# Antibody Fv variants against ArsD

The target was ArsD, the trans-acting repressor of the Escherichia coli arsenical resistance operon. The modelled site spanned a helical patch, a short strand and nearby loops, one rich in cysteine.

Target sequence: MKMLTVFDPAMCCSTGVCGSDVDQVLVNFSADVQWLKGRGVQIERYNLAHEPMSFVENEKAKAFLEASGAEGLPLLLLDGETVMAGRYPKRAELARWFGIPLEKVGLASTSCCGGKTSCC

Starting Fv: VH: EVQLVQSGAEVKKPGSSVKVSCKASGGTFNYYSFSWVRQAPGQGLEWMGGIIPVLGLINYAQKFQGRVTITADESTSTAYMELSSLRSEDTAVYYCARQKLRYRPSDEDVVSWGQGTLVTVSS VL: NFMLTQPHSVSESPGKTVTISCTRSSGNIGDQDIYWYQQRPGSAPTTVIYRNDKRPSGVPDRFSGSIDSSSNSASLTISGLKTEDEADYYCQSEGPGPVEMVFGGGTKLTVL

Predicted structure:
């Protein structure tokens, strides 16, 4: 089984939800990570603010930060090889990397509230 | 045993610059981050910026962006902070703080503080 | 960004217990680790609590830290107060950026 390693930029929590501010890209990616973990995929995430030593000890992450700075993050490695930098993958890209059928990927739809404001 | 020794007090004129040093002993220099924190007379602690030398990463507080420069020299185990365009309100004690880079939940990452460097800005 | 609010001062008698609060304005108090510093007049700060509730070597066990999600706050509790505990106390959160520190305004503890 392939392993995905994610070097996240500095952020206040791993989910991307901090107080009232929501980064929808990070919310979506965190949901996709849980979806992959539910399928038994090995995924490790390291946050530059909380786990800087993991960047120091990974030669690709260290070299990447030296060349691109923190603004170049996120950095994603698949089995130790760079597959993406500077943005998060969509679910379809993740499905391709792990050999998950594409037609199953497009079914996820989050319905919040269904017209009720208090649920969000 | 003293871990962080800072350079001595300085008296500066408005518009000039000051560079404060912080020599670290104990531990491997590249396993630590360094922060600069100042305290104006009668005031609280104010973070100015910090550096992770081994990663080449520097982060400045927005208030000091453009006036502060933080550097490190592994060969001398010394971190530096330079503050330019000094004003009277920059009169403060300037502290360096060192923290072990966290790797595991069990790692001790206690913040160690230098003795402080008084910088007085007066005409 | 968020702020940490501490009471300006607290006082208590020797032998008693005091609790100093540190309330986070937005986001969750548990999202980043909390540190507590003691600063005596004319001296550099020293760490009395790291990572929410842990004591450095040499800090007496009468110092304790805690997190309360319901009030969105951290607390420093000092039991068996001694006159030597009279100092300013600062809470500090990790910030969202690397090496970033967010300080509370500080609390002057008077031991009467």
């Amino acid at each position: 089984m392939k392993m995905l390693t994610v070097f996240d930029p500095a952020m206040c929590c791993s989910t991307g939800v901090c107080g009232s501010d929501v980064d929808q890209v990070l919310v979506n990616f965190s949901a996709d990570v849980q979806w992959l973990k539910g399928r038994g995929v090995q995924i490790e995430r390291y946050n530059l603010a909380h786990e800087p030593m993991s960047f120091v000890e990974n030669e690709k992450a260290k070299a990447f930060l030296e060349a691109s700075g923190a603004e170049g993050l996120p950095l994603l490695l698949l089995d130790g090889e760079t597959v993406m930098a500077g943005r998060y993958p969509k679910r379809a890209e993740l499905a391709r990397w792990f050999g998950i059928p594409l037609e199953k990927v497009g079914l996820a739809s989050t319905s919040c509230c269904g017209g009720k404001t208090s649920c969000c | 045993e003293v871990q962080l020794v800072q350079s001595g007090a300085e008296v500066k004129k408005p518009g000039s610059s000051v560079k404060v040093s912080c020599k670290a002993s104990g531990g491997t220099f590249n396993y630590y981050s360094f922060s600069w924190v100042r305290q104006a007379p009668g005031q609280g602690l104010e973070w100015m910026g910090g550096i992770i030398p081994v990663l080449g990463l520097i982060n400045y507080a927005q208030k000091f962006q453009g006036r502060v420069t933080i550097t490190a020299d592994e060969s001398t185990s010394t971190a530096y902070m330079e503050l330019s365009s000094l004003r009277s309100e920059d009169t403060a004690v300037y502290y360096c703080a060192r923290q072990k880079l966290r790797y595991r939940p069990s790692d001790e990452d206690v913040v160690s503080w230098g003795q402080g460097t008084l910088v007085t800005v007066s005409s | 960004n968020f702020m940490l609010t501490q009471p300006h001062s607290v006082s208590e008698s020797p032998g008693k217990t005091v609790t100093i609060s540190c309330t986070r304005s937005s986001g969750n108090i548990g999202d980043q680790d909390i540190y507590w510093y003691q600063q005596r007049p004319g001296s550099a700060p020293t760490t009395v609590i790291y990572r929410n509730d842990k004591r450095p070597s040499g800090v007496p066990d009468r110092f304790s830290g805690s997190i309360d999600s319901s009030s969105n706050s951290a607390s420093l509790t000092i039991s068996g107060l001694k006159t030597e505990d009279e100092a300013d106390y600062y809470c500090q959160s990790e910030g969202p950026g690397p090496v970033e520190m967010v300080f509370g305004g500080g609390t002057k503890l008077t031991v009467l």

All structures and outcomes here were computed, and no binding was measured. Binder residues are marked HC (heavy chain) or LC (light chain), and unmarked residues belong to ArsD. Numbering is sequential along each chain.

## Round 1

The change was L to Y at HC position 57, in CDR-H2, where leucine lay against L48, L65 and A70. Predicted binding stayed about the same, and the starting Fv remained the parent sequence.

Tyrosine kept only the A70 contact. New packing elsewhere, including HC V54 on K62, may have compensated.

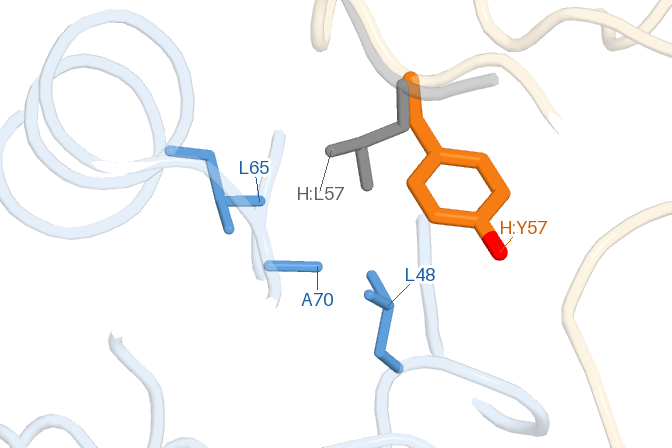
L to Y at HC position 57, with the old side chain gray, the new one orange and target L48, L65 and A70 blue. The close-ups each come from a single predicted structure, whose polar contacts are dashed; some don't hold up in repeat predictions, and the text doesn't count them.

## Round 2

This round combined I to M at HC position 52, V to E at HC position 54 and G to M at LC position 97. The isoleucine had grazed P52, the valine had rested on V56, and the glycine had brushed A10 and A49. The changes were expected to lower affinity sharply and were dropped.

The complex could not be modelled confidently. A charge beside hydrophobic V56 was a plausible cause, but that change was not isolated.

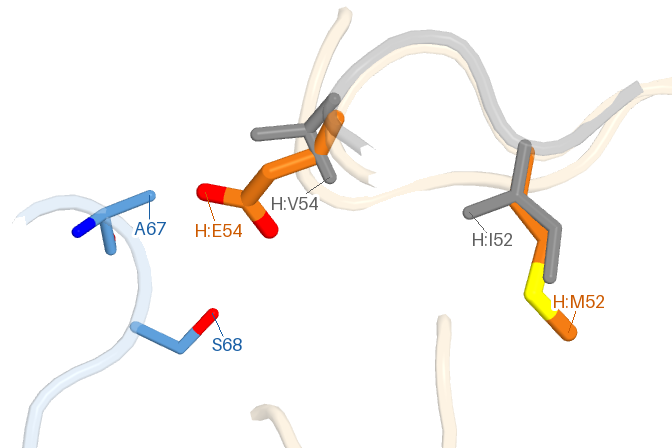
V to E at HC position 54 and I to M at HC position 52, with the old binder overlaid on the new pose near target A67 and S68.

## Round 3

The change was R to K at HC position 102, in CDR-H3. Arginine had hydrogen-bonded to the H50 backbone and shared a backbone hydrogen bond with M53. The variant was predicted to gain affinity and became the parent sequence.

Lysine kept the M53 bond and packed against H50, where its slimmer side chain may have fitted more easily.

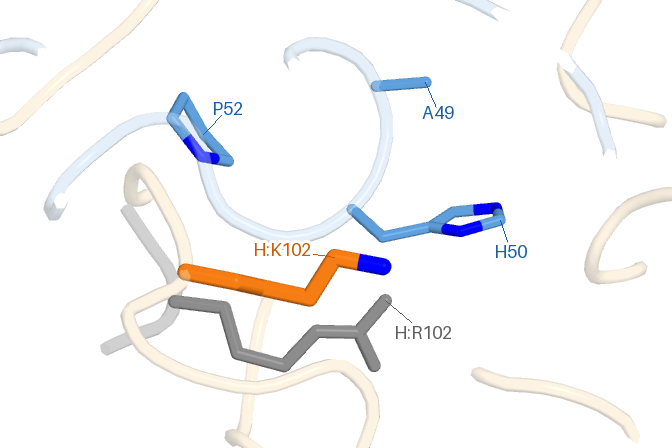
R to K at HC position 102, with target A49, H50 and P52.

## Round 4

The change was P to G at LC position 96, in CDR-L3, where proline only grazed A10. With glycine, the complex was predicted to form about as readily, and the parent sequence stood.

Glycine also just reached A10, suggesting that the proline ring had contributed little.

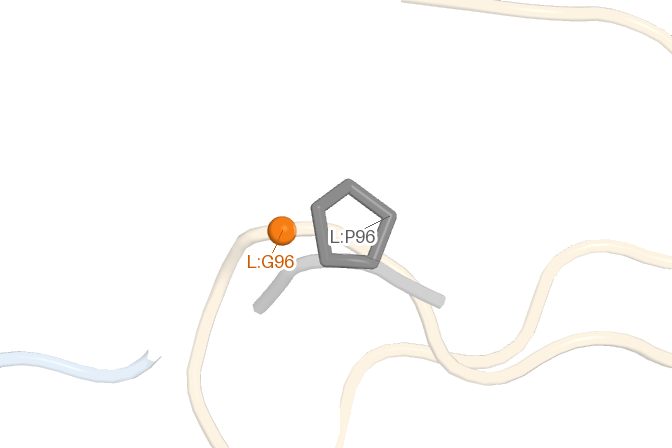
P to G at LC position 96, with no target residue close enough to draw.

## Round 5

The changes were Y to D at HC position 31, K to R at HC position 102 and D to F at LC position 31. The old side chains had contacted M53, H50 and C12, respectively. The prediction was weaker binding than the parent sequence, so none was kept.

LC F31 reached both C12 and C18, but HC D31 hardly met M53 and HC R102 no longer lay against H50. Those losses may have outweighed the gain.

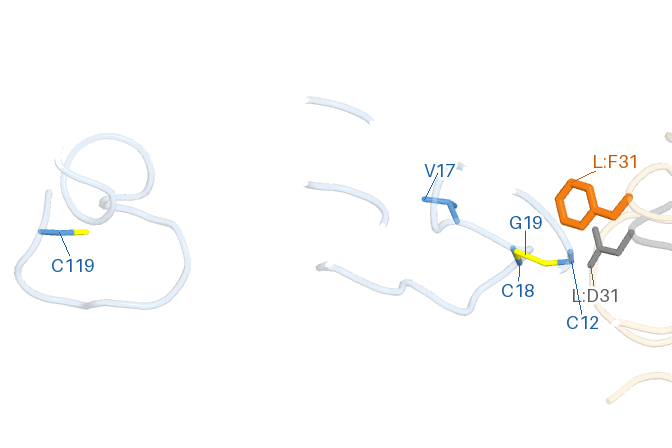
D to F at LC position 31, with target C12, V17, C18, G19 and C119.

## Round 6

This round joined Y to R at HC position 103, N to S at LC position 28 and Q to N at LC position 32. Tyrosine had contacted M53 and hydrogen-bonded to E57, while the LC residues had skimmed G19 and C12, respectively. The set left predicted binding strength about level and was not kept.

HC R103 formed a salt bridge with E57, and LC N32 hydrogen-bonded to H50. HC L57 left L65, G69 and A70, possibly cancelling the benefit.

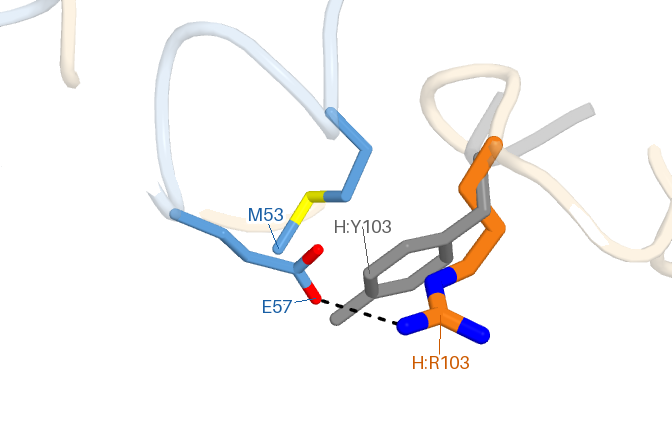
Y to R at HC position 103, with target M53 and E57.

## Round 7

Next came Y to R at HC position 103 alone, replacing the tyrosine against M53 and E57. It had little effect on predicted binding, and the parent sequence stood.

Arginine stayed on M53 and paired with E57. As the pose shifted, HC R104 reached E44 and R45 while CDR-H2 lost some helix contacts, apparently an even trade.

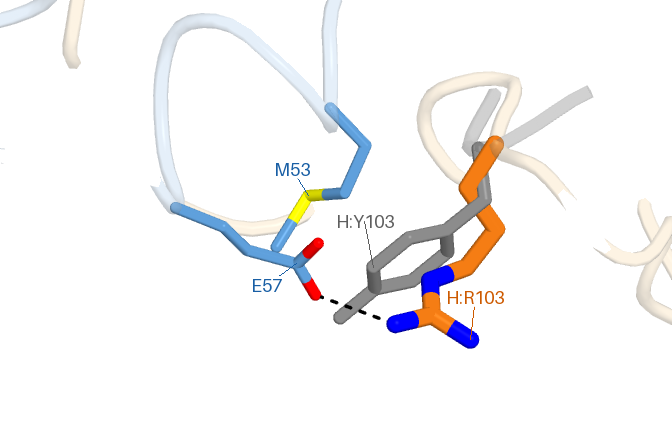
Y to R at HC position 103, beside target M53 and E57.

## Round 8

The change was P to V at HC position 105, in CDR-H3, where proline sat against H50 and E51. It was expected to lower affinity and was dropped.

Valine made no stable target contact, so the lost ring packing probably mattered in this pose.

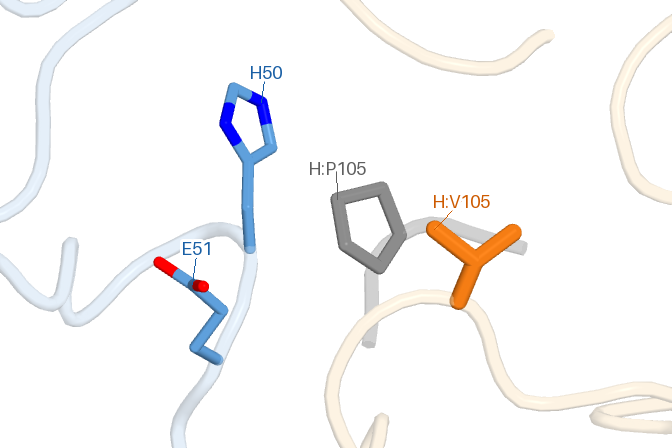
P to V at HC position 105, with target H50 and E51.

## Round 9

The HC changes were V to F at position 54, L to W at position 57 and L to V at position 101. HC V54 had touched V56, HC L57 had spanned L48, L65, G69 and A70, and HC L101 had covered P52 and M53. The variant was predicted to lose much affinity and was discarded.

No reliable pose emerged. The aromatics may have crowded the helical patch, or the shorter valine may have left a gap.

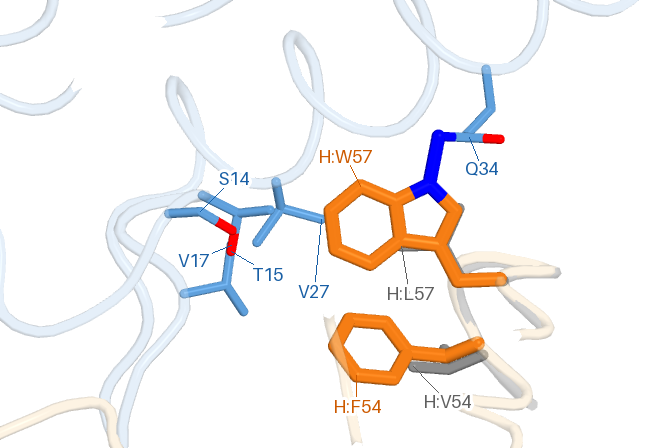
L to W at HC position 57 and V to F at HC position 54, with the old binder overlaid on the new pose near target S14, T15, V17, V27 and Q34.

## Round 10

This round combined Y to R at HC position 103, Q to N at LC position 32 and P to G at LC position 96. Tyrosine had engaged M53 and E57, while glutamine had grazed C12 and proline A10. The complex was predicted to form slightly more readily, and this became the parent sequence.

In a shifted pose, HC R103 paired with E57, LC N32 hydrogen-bonded to H50 and the C12 backbone, and LC G96 bonded backbone to backbone with M11. Neither the arginine nor the glycine had helped alone, so the small gain may have required the combination.

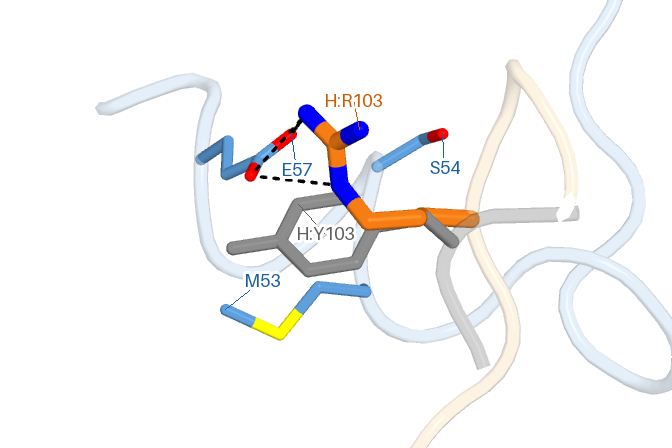
Y to R at HC position 103, with target M53, S54 and E57.

## Round 11

The change was I to M at HC position 52, in CDR-H2, where isoleucine now rested on P52. It rendered the binder weaker in the prediction and was dropped.

Methionine still met P52, but the pose moved and HC R104 lost E44, R45 and Y46. The stiffer, branched isoleucine may have steadied the binder's orientation.

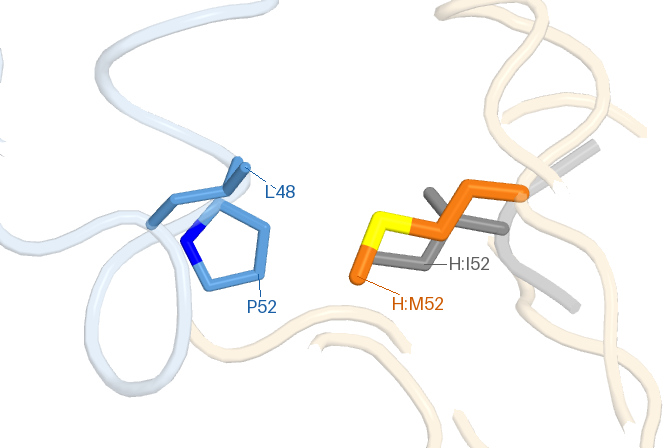
I to M at HC position 52, with target L48 and P52.

## Round 12

The changes were Y to K at HC position 31, I to V at LC position 34 and P to I at LC position 98. Tyrosine had contacted M53 and proline A10, while isoleucine had no lasting contact. Together they strengthened predicted binding and were carried forward.

HC K31 still lay on M53, LC V34 stayed off the target, LC I98 reached L48, and LC F2 met C12. The new hydrophobic packing may have helped, though no change was tested alone.

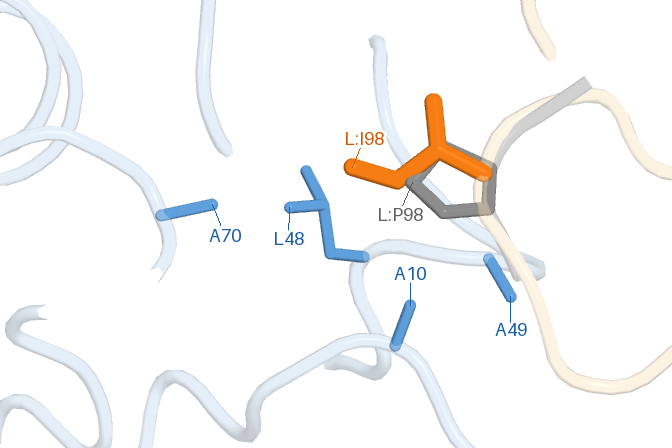
P to I at LC position 98, with target A10, L48, A49 and A70.

## Round 13

The HC changes were P to V at position 105, S to T at position 106 and E to P at position 108. None of these CDR-H3 residues had consistently touched ArsD in the parent sequence. Predicted binding hardly moved, and the set was not kept.

The replacements also stayed off the target, which probably explained the tolerance.

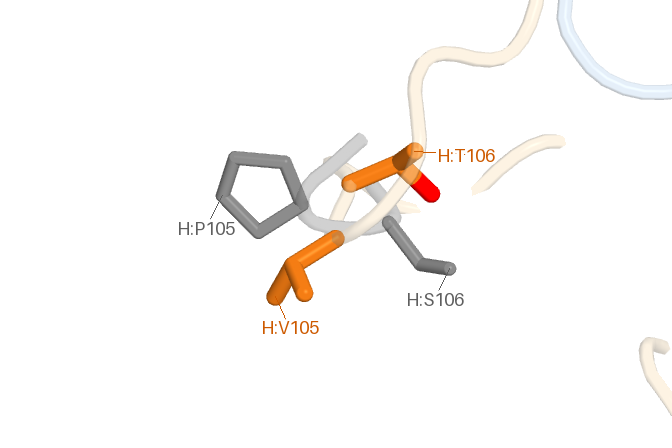
P to V at HC position 105 and S to T at HC position 106, with no target residue close enough to draw.

## Round 14

P to V at HC position 105 was tried alone, replacing a proline with no stable target contact. It was expected to leave affinity intact, and the parent sequence stood.

Valine made no lasting contact either. Unlike in round 8, there was apparently no packing to lose.

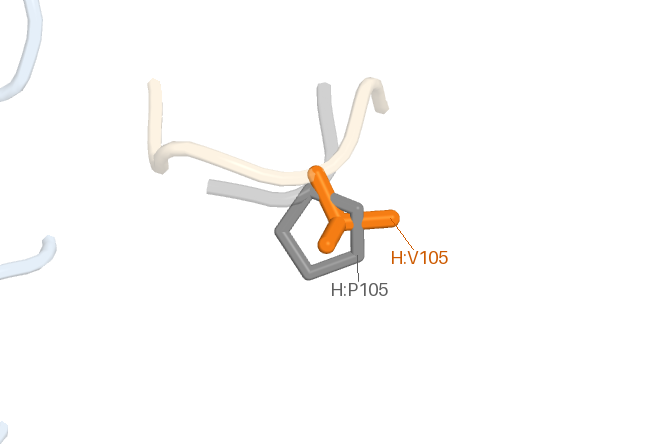
P to V at HC position 105, with no target residue near enough to show.

## What the predictions favored

The best design came from round 12 and also carried the changes from rounds 3 and 10. It had a confidently modelled interface and was predicted to bind far better than the start.

Final Fv: VH: EVQLVQSGAEVKKPGSSVKVSCKASGGTFNKYSFSWVRQAPGQGLEWMGGIIPVLGLINYAQKFQGRVTITADESTSTAYMELSSLRSEDTAVYYCARQKLKRRPSDEDVVSWGQGTLVTVSS VL: NFMLTQPHSVSESPGKTVTISCTRSSGNIGDNDVYWYQQRPGSAPTTVIYRNDKRPSGVPDRFSGSIDSSSNSASLTISGLKTEDEADYYCQSEGGGIVEMVFGGGTKLTVL

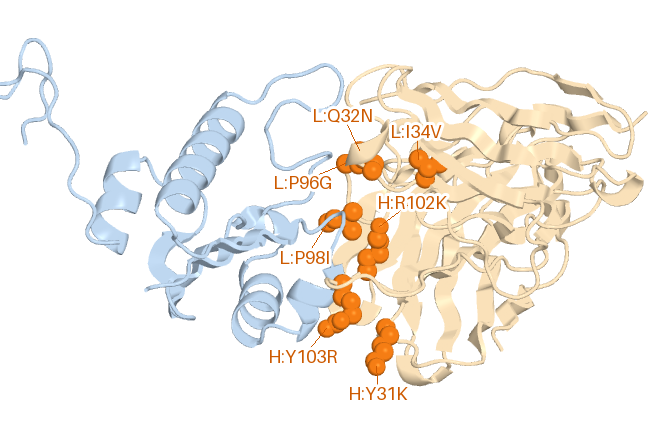
The final complex, with ArsD pale blue, the binder pale orange and side chains that differ from the start as orange spheres.

The predictions favored aliphatic side chains over the hydrophobic patch: HC I52 and HC L101 on P52, HC V54 and HC L55 on V56, and HC L57 and LC I98 on L48. M53 accepted tyrosine or a long basic side chain at HC positions 31 and 103.

Around that patch, they favored lysine over arginine at HC position 102 and, in combination, HC R103 facing E57, HC R104 facing E51, and the small LC N32 and LC G96 hydrogen-bonding to the M11–C12 backbone.

They disfavored methionine at HC position 52 and valine at HC position 105 while proline there touched the target. Acidic residues at HC positions 31 and 54, phenylalanine at HC position 54, tryptophan at HC position 57 and valine at HC position 101 also looked best avoided, though each was tried only alongside other changes.